# Antibody substitutions against a DUF7696 family protein

The antibody Fv studied here covers a mostly helical surface of a DUF7696 family protein from Burkholderiaceae, where charged side chains lie beside exposed aromatic rings.

Target: MLLKNNLDTRIAEVIRSRISEERAYFDTSSPQWREQCEAADAATRTERERGVLLSHITETRGHATAERISRNAEAYRKSAIFFLETVSKRPRGGLLTFSANC

Starting design: VH: QVQLVQSGAEVKKPGASVKVSCKASGYTFTNFAINWVRQAPGQGLEWMGWITPNNGKTNYAQKVQGRVTMTADTSTSTAYMDLRSLRSDDTAVYYCARMNISFIGRGYYGMDVWGQGTTVTVSS VL: DIVMTQTPLSLSVTPGQPASISCKSSQSLLQSNGIFYLYWYLQKPGQPPQLLIYELPNRASGVPDRFSGSGSGTDFTLKISRVEAEDVGIYYCMQHVDPRSTFGQGTKVEIK

Computed backbone of the complex, before any changes:
Amino acid sequence: MLLKNNLDTRIAEVIRSRISEERAYFDTSSPQWREQCEAADAATRTERERGVLLSHITETRGHATAERISRNAEAYRKSAIFFLETVSKRPRGGLLTFSANC
Amino acid sequence: QVQLVQSGAEVKKPGASVKVSCKASGYTFTNFAINWVRQAPGQGLEWMGWITPNNGKTNYAQKVQGRVTMTADTSTSTAYMDLRSLRSDDTAVYYCARMNISFIGRGYYGMDVWGQGTTVTVSS
Amino acid sequence: DIVMTQTPLSLSVTPGQPASISCKSSQSLLQSNGIFYLYWYLQKPGQPPQLLIYELPNRASGVPDRFSGSGSGTDFTLKISRVEAEDVGIYYCMQHVDPRSTFGQGTKVEIK
């Protein structure tokens, strides 16, 4: 329980950091960037919250859009886990709050 | 499989311009940035800037700001570096290098694939 | 821009012996996410550079485990536990604090 909670917190920190760094390299006014931000947001949520979010997206924007966001959110989580496994001995920096301006 | 192939050597006079090409293959060109790095004879590596082919965004090193233009053609998967108002101290080997900026890499900002280099000689 | 200073600039090593190269940055490279965007490259004679270490301390694909990167803050080290003939070349550290990169001046490693 406690180890899992710490891991989930670390995963969310990595994802927020990754998407924040990508801003410098992508067109942040594009629909593709908005969808990428939605995937990052979904990836940082609890499983229950993510399910609610994806259901809402399905209802308002269709199943195909929700599926892309879901797959990309899973890819973000997998990438974060891989990163944490390869650099787990690094000292932790401070936490970043998720940017609303993603 | 992943490969960056650059255009051939150039000999130029001071004041001229040079445009070096870098053709990418074996990966999704728009998922990575392309850096340009040069190396004067007997000297170290000097970062010149990058371009993100997905939107054409660039960032140039201050030393070359105003003289360099980096472009990319996504239809041919080719990046270009145009250096103007050449001086003798621009004599160097010019490299392009792929830099990860997306989920598909295992990290960011490492230059994991390099072109073979293009020798540019500026002499009177 | 962040200045990267390497020492020594030249190193002559007996085969099979360890080597150590220092890289110092003009300001801390620690990011708020705990990552050091610090990289090491090897340029063998007549070749383009190749990536050895990315996002310190990770080894790039195909890089032998005799290469290791360490450090924190402003002080970083590349170690080669046993130098081999194929390790000859110039080693560069690089930083990437968004959005720019800066290389160290290089360390030439030779076999004596």

The prefixes H: and L: mark the antibody's heavy and light chains, and unprefixed residues belong to the target. Numbering runs sequentially along each chain. Every structure, and every gain, loss or retention of binding, comes from computation rather than measurement. Each mutant is built on, and compared with, the best design so far.

## L:S32->L + L:H96->F

L:S32 grazes G93, G94 and L96, while L:H96 hydrogen-bonds to Y25. What happens when they become leucine and phenylalanine?

The mutant is predicted to bind more weakly and is set aside. No reliable pose emerges. Phenylalanine cannot make the histidine's hydrogen bond, although either substitution could be responsible.

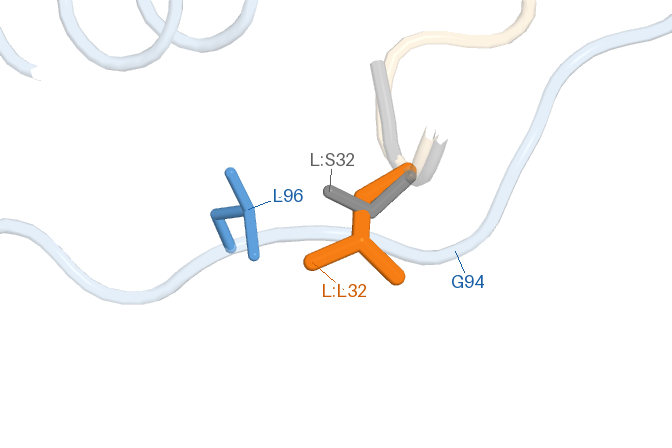
L:S32->L overlaid on the earlier pose near G94 and L96, with the old side chain gray, the new one orange and target residues blue. Dashes in these pictures mark polar contacts in a single prediction; the text counts only contacts that most of the models share.

## H:I101->E

H:I101 rests against Y25 and F26. How does glutamate fare there?

The substitution is computed to be unfavorable. Its contacts are uncertain, but burying a charge against two aromatic rings is probably costly.

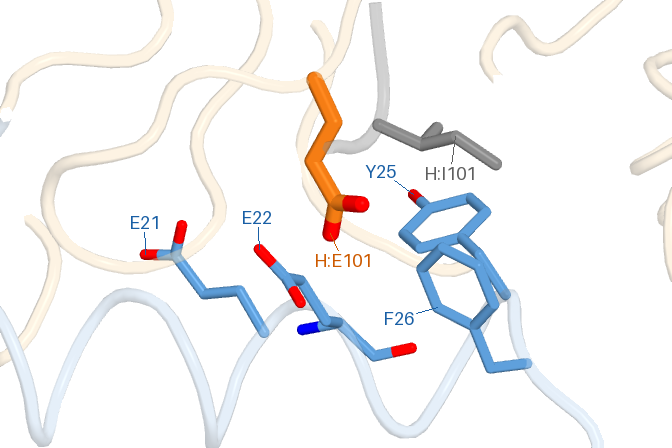
H:I101->E overlaid on the earlier pose, with E21, E22, Y25 and F26.

## H:W50->I + H:I101->Y

H:W50 and H:I101 both contact Y25, and the latter also meets F26. What if they become isoleucine and tyrosine?

The pair is predicted to be damaging, and the antibody cannot be placed with confidence. The fit around Y25 may depend on shape as well as hydrophobicity.

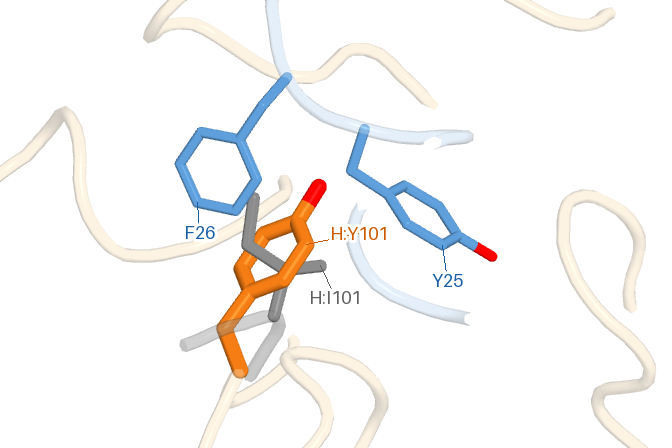
H:I101->Y overlaid on the earlier pose beside Y25 and F26.

## H:F103->L + L:E55->T

H:F103 lies against N72 and Y76, and L:E55 forms a salt bridge with R18. What do leucine and threonine do in their place?

Weaker binding is predicted, with no dependable pose. Losing the ring, the charge pair or both could account for it.

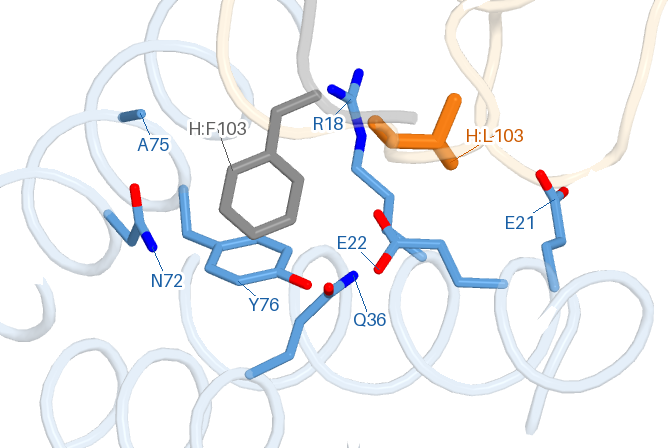
H:F103->L among target residues including N72, A75 and Y76.

## H:I101->P + H:F103->P

In CDR-H3, H:I101 touches Y25 and F26, and H:F103 touches N72 and Y76. What is the effect of two prolines?

They are computed to be unfavorable. The binding geometry is unresolved, but proline restricts the backbone and may distort the loop while removing nonpolar contacts.

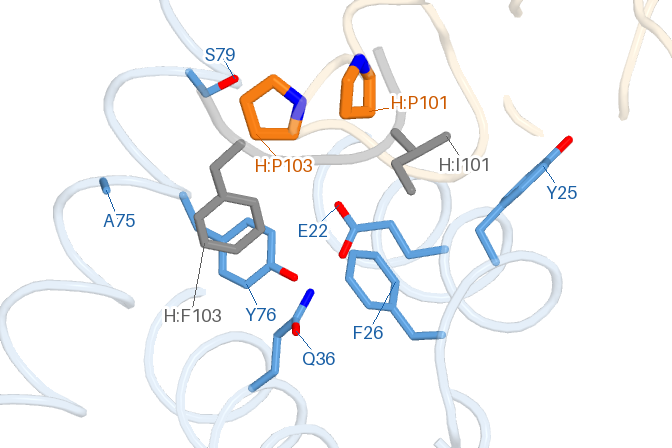
H:I101->P + H:F103->P overlaid on the earlier pose near Y25, F26, A75 and Y76.

## H:Y108->T + L:N33->D

H:Y108 contacts R18 and hydrogen-bonds to E22, while L:N33 hydrogen-bonds to S17 and E21. How do threonine and aspartate compare?

This mutant is predicted to bind more weakly, so the starting design stays. No trustworthy pose is available. Threonine may be too short, or aspartate may repel E21.

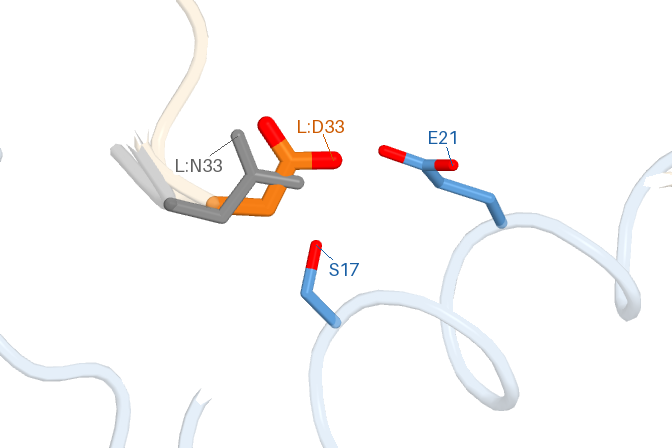
L:N33->D overlaid on the earlier pose beside S17 and E21.

## L:Q31->R + L:P99->F

L:Q31 only brushes G93, as L:P99 does Y25. What follows from arginine and phenylalanine at these positions?

The mutant is predicted to bind more tightly and becomes the best design so far. L:R31 forms a salt bridge with E21, and L:F99 settles against A24 and Y25. Together these plausibly outweigh the loss of H:Y108's hydrogen bond to E22 and L:Y37's packing against E21.

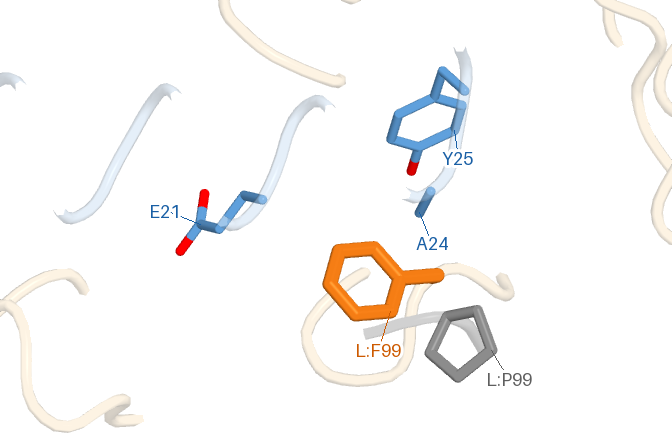
L:P99->F with E21, A24 and Y25.

## H:W50->V + H:S102->A

H:W50 sits against Y25, while H:S102 scarcely reaches E22. What if they shrink to valine and alanine?

The pair is predicted to be severely damaging and gives no credible pose. Both mutants that remove the tryptophan fare poorly, suggesting that its broad ring matters, though neither isolates it.

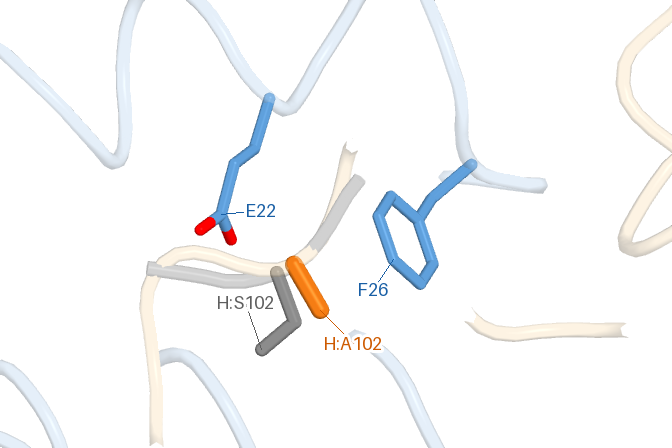
H:S102->A near E22 and F26.

## H:I104->L

H:I104 contacts N72, A75 and Y76, and its backbone hydrogen-bonds to S79. How does its isomer leucine compare?

Leucine is predicted to be tolerated, with no clear gain, and is not kept. The hydrogen bond disappears, but the same packing remains, which probably explains the similar result.

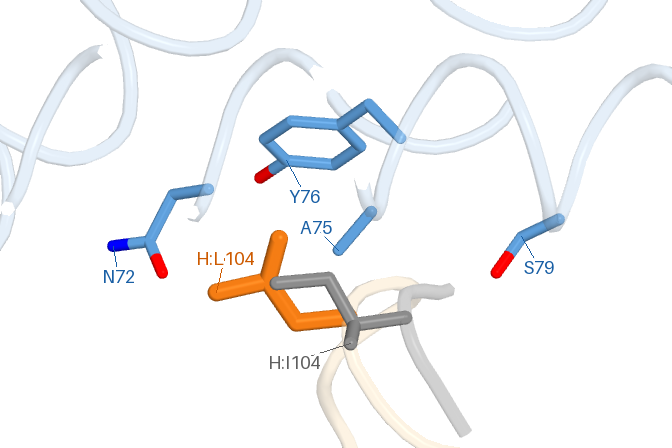
H:I104->L with N72, A75, Y76 and S79.

## H:Y108->Q

In the best design so far, H:Y108 leans on R18. What does glutamine do here?

The substitution is computed to be about neutral, and tyrosine stays. Glutamine hydrogen-bonds to R18, perhaps compensating for the ring. Elsewhere, L:F36 gains contact with R90 and H:F103 loses contact with I15.

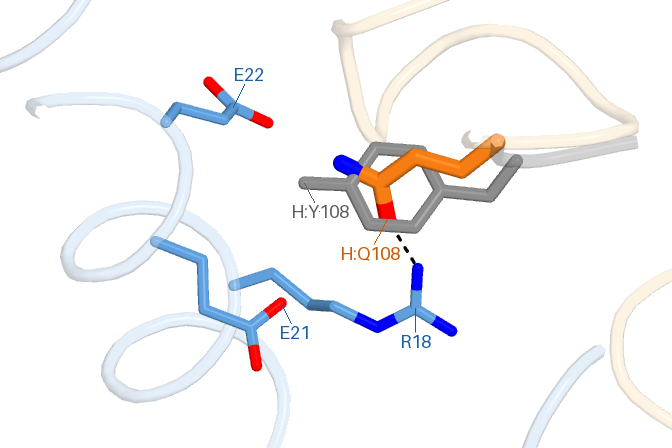
H:Y108->Q with R18, E21 and E22.

## H:T52->N + L:F99->Q

H:T52 touches Y25 and hydrogen-bonds to its backbone, while L:F99 covers A24 and Y25. What happens with asparagine and glutamine?

The pair is computed to be strongly favorable and is carried forward. H:N52 keeps the backbone bond, and L:Q99 still meets A24 and Y25. H:K57 gains contact with Y25, H:F103 trades V14 and I15 for Q36 and N72, and H:N54 leaves F26. The substituted residues' own contacts do not explain the gain, which may come from this wider rearrangement.

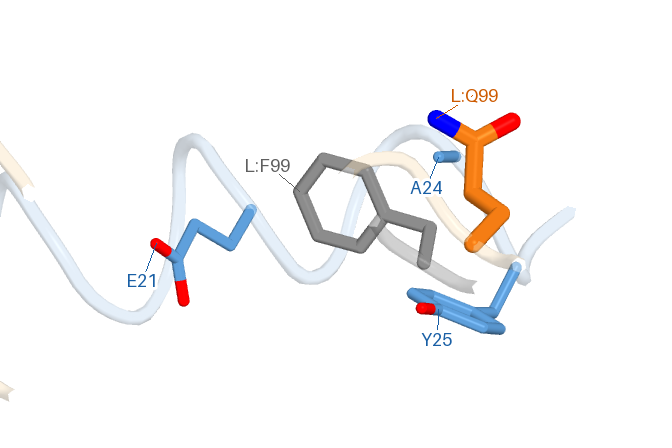
L:F99->Q with E21, A24 and Y25.

## H:I104->H

H:I104 now makes no persistent contact with the target. How does histidine fare?

It is predicted to be advantageous and joins the best design so far. Histidine has no steady target partner either, so the effect is probably indirect, through loop shape. H:S102 gains hydrogen bonds to E22 and Q36, and H:K57 to the F26 backbone, while H:F103 loses its backbone bond to E22 and its contact with Q36.

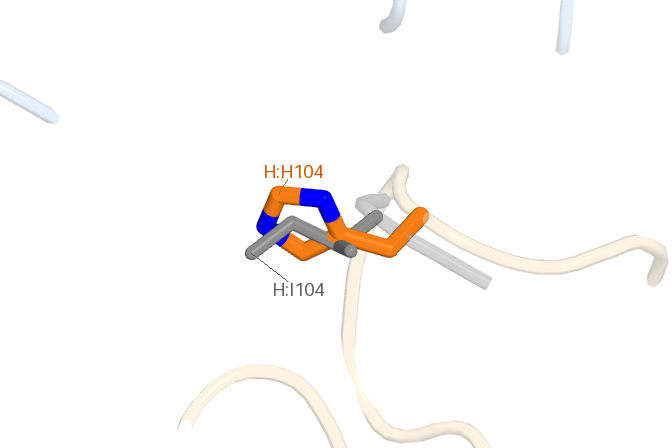
H:I104->H, with no target residue close enough to draw.

## H:N55->T + H:S102->D

H:N55 hydrogen-bonds to the Y25 backbone and H:S102 to E22 and Q36, and both touch F26. What do threonine and aspartate bring?

Much weaker binding is predicted. The antibody shifts, H:T55 meets D27, and H:D102 only skims F26 and Q36. Hydrogen bonds from L:Y37 to R18 and L:N58 to T86 also vanish. Repulsion between aspartate and E22 may contribute, as may the lost bond to Y25.

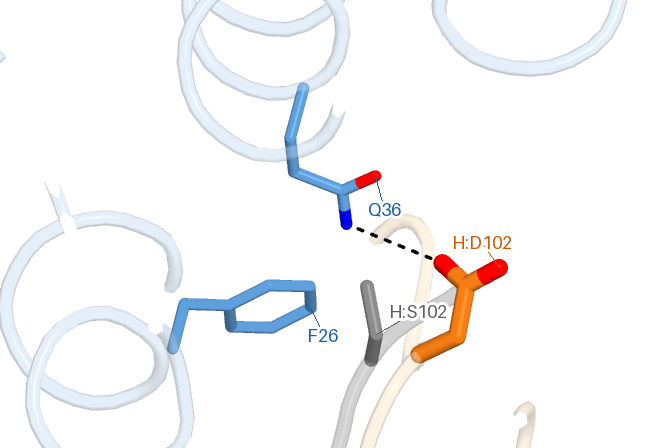
H:S102->D near F26 and Q36, with the earlier binder overlaid on the new pose.

## L:P57->L

L:P57 makes glancing contact with V87. What comes of leucine here?

Predicted binding is essentially unchanged, so proline stays. Leucine just reaches T86, and L:Y54 gains contact with F82. The position seems too peripheral for this exchange to matter.

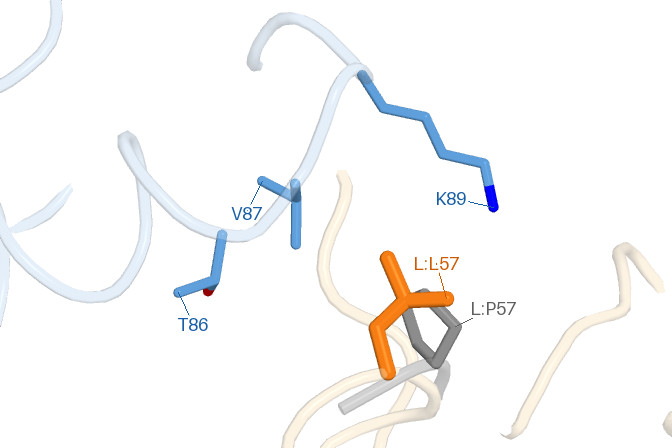
L:P57->L with T86, V87 and K89.

## H:Y109->M

H:Y109 presses against Y25. How does methionine serve in its place?

This single substitution is computed to be highly unfavorable. Methionine still touches Y25, but H:S102 loses its hold on E22 and F26, and H:K57 its bond to F26. H:N54 picks up Q32, and H:F103 picks up V14 and R18. The rigid tyrosine may organize the interface in a way that a flexible chain cannot.

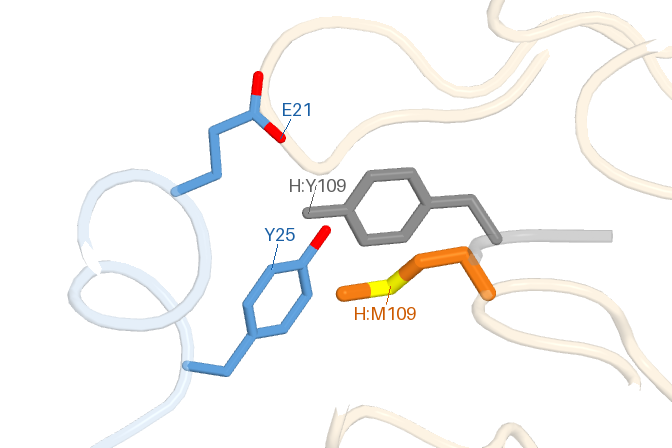
H:Y109->M beside E21 and Y25.

## L:E55->Y + L:N58->W

L:E55 pairs its charge with R18, and L:N58 hydrogen-bonds to T86. What if tyrosine and tryptophan replace them?

The mutant is predicted to bind far more weakly and is dropped. In an altered pose, L:Y55 has no lasting target contact and L:W58 lies against T86 and V87. H:H104 reaches Y76, but H:S102 loses F26 and Q36, and H:F103 loses N72. The added bulk apparently cannot make up for the lost polar pairings.

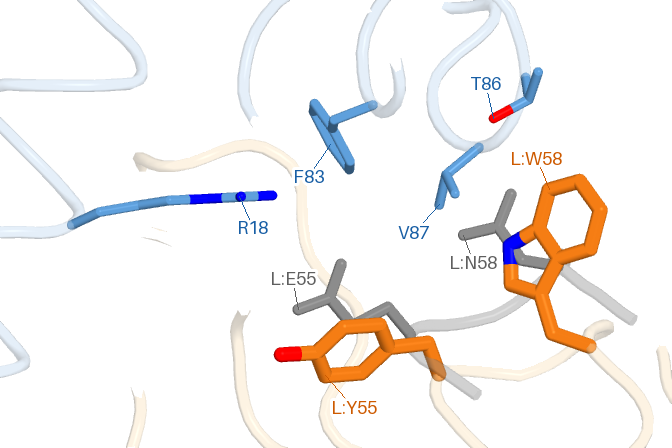
L:E55->Y + L:N58->W with R18, F83, T86 and V87.

## The resulting design

The overall best carries H:T52->N + H:I104->H + L:Q31->R + L:P99->Q. It is predicted to bind much more tightly than the starting design, and its interface is modelled with confidence.

Final design: VH: QVQLVQSGAEVKKPGASVKVSCKASGYTFTNFAINWVRQAPGQGLEWMGWINPNNGKTNYAQKVQGRVTMTADTSTSTAYMDLRSLRSDDTAVYYCARMNISFHGRGYYGMDVWGQGTTVTVSS VL: DIVMTQTPLSLSVTPGQPASISCKSSQSLLRSNGIFYLYWYLQKPGQPPQLLIYELPNRASGVPDRFSGSGSGTDFTLKISRVEAEDVGIYYCMQHVDQRSTFGQGTKVEIK

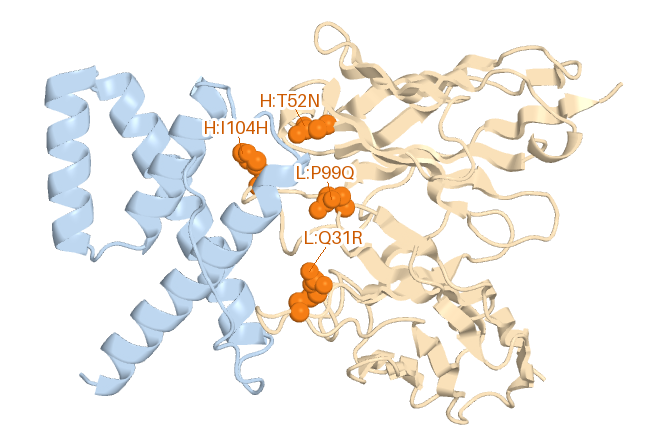
The final complex, with the target pale blue, the binder pale orange and side chains that differ from the start as orange spheres.

## What this target wants from a binder

The predictions favor enclosing Y25 with H:W50, H:I101 and H:Y109, supported by a hydrogen bond from L:H96. Single substitutions give the clearest evidence for a nonpolar side chain at H:101 and tyrosine at H:109. Around this core, H:N52, H:N55 and H:K57 hydrogen-bond to the backbone from A24 to F26, while aromatic H:F103 covers N72, A75 and Y76.

On the polar surface, the favored design pairs acidic L:E55 with R18 and uses neutral hydrogen-bonding groups at L:N33, L:N58 and H:S102. The predictions also favor histidine at H:104, probably for its effect on the loop. L:R31, H:N52 and L:Q99 each arrive in a favorable pair, so their separate contributions are unknown.

The predictions argue against adding acids near E21, E22 or the aromatic core, shrinking the rings around Y25, putting prolines at CDR-H3 contact positions and giving up the salt bridge to R18, although most of these warnings rest on paired substitutions.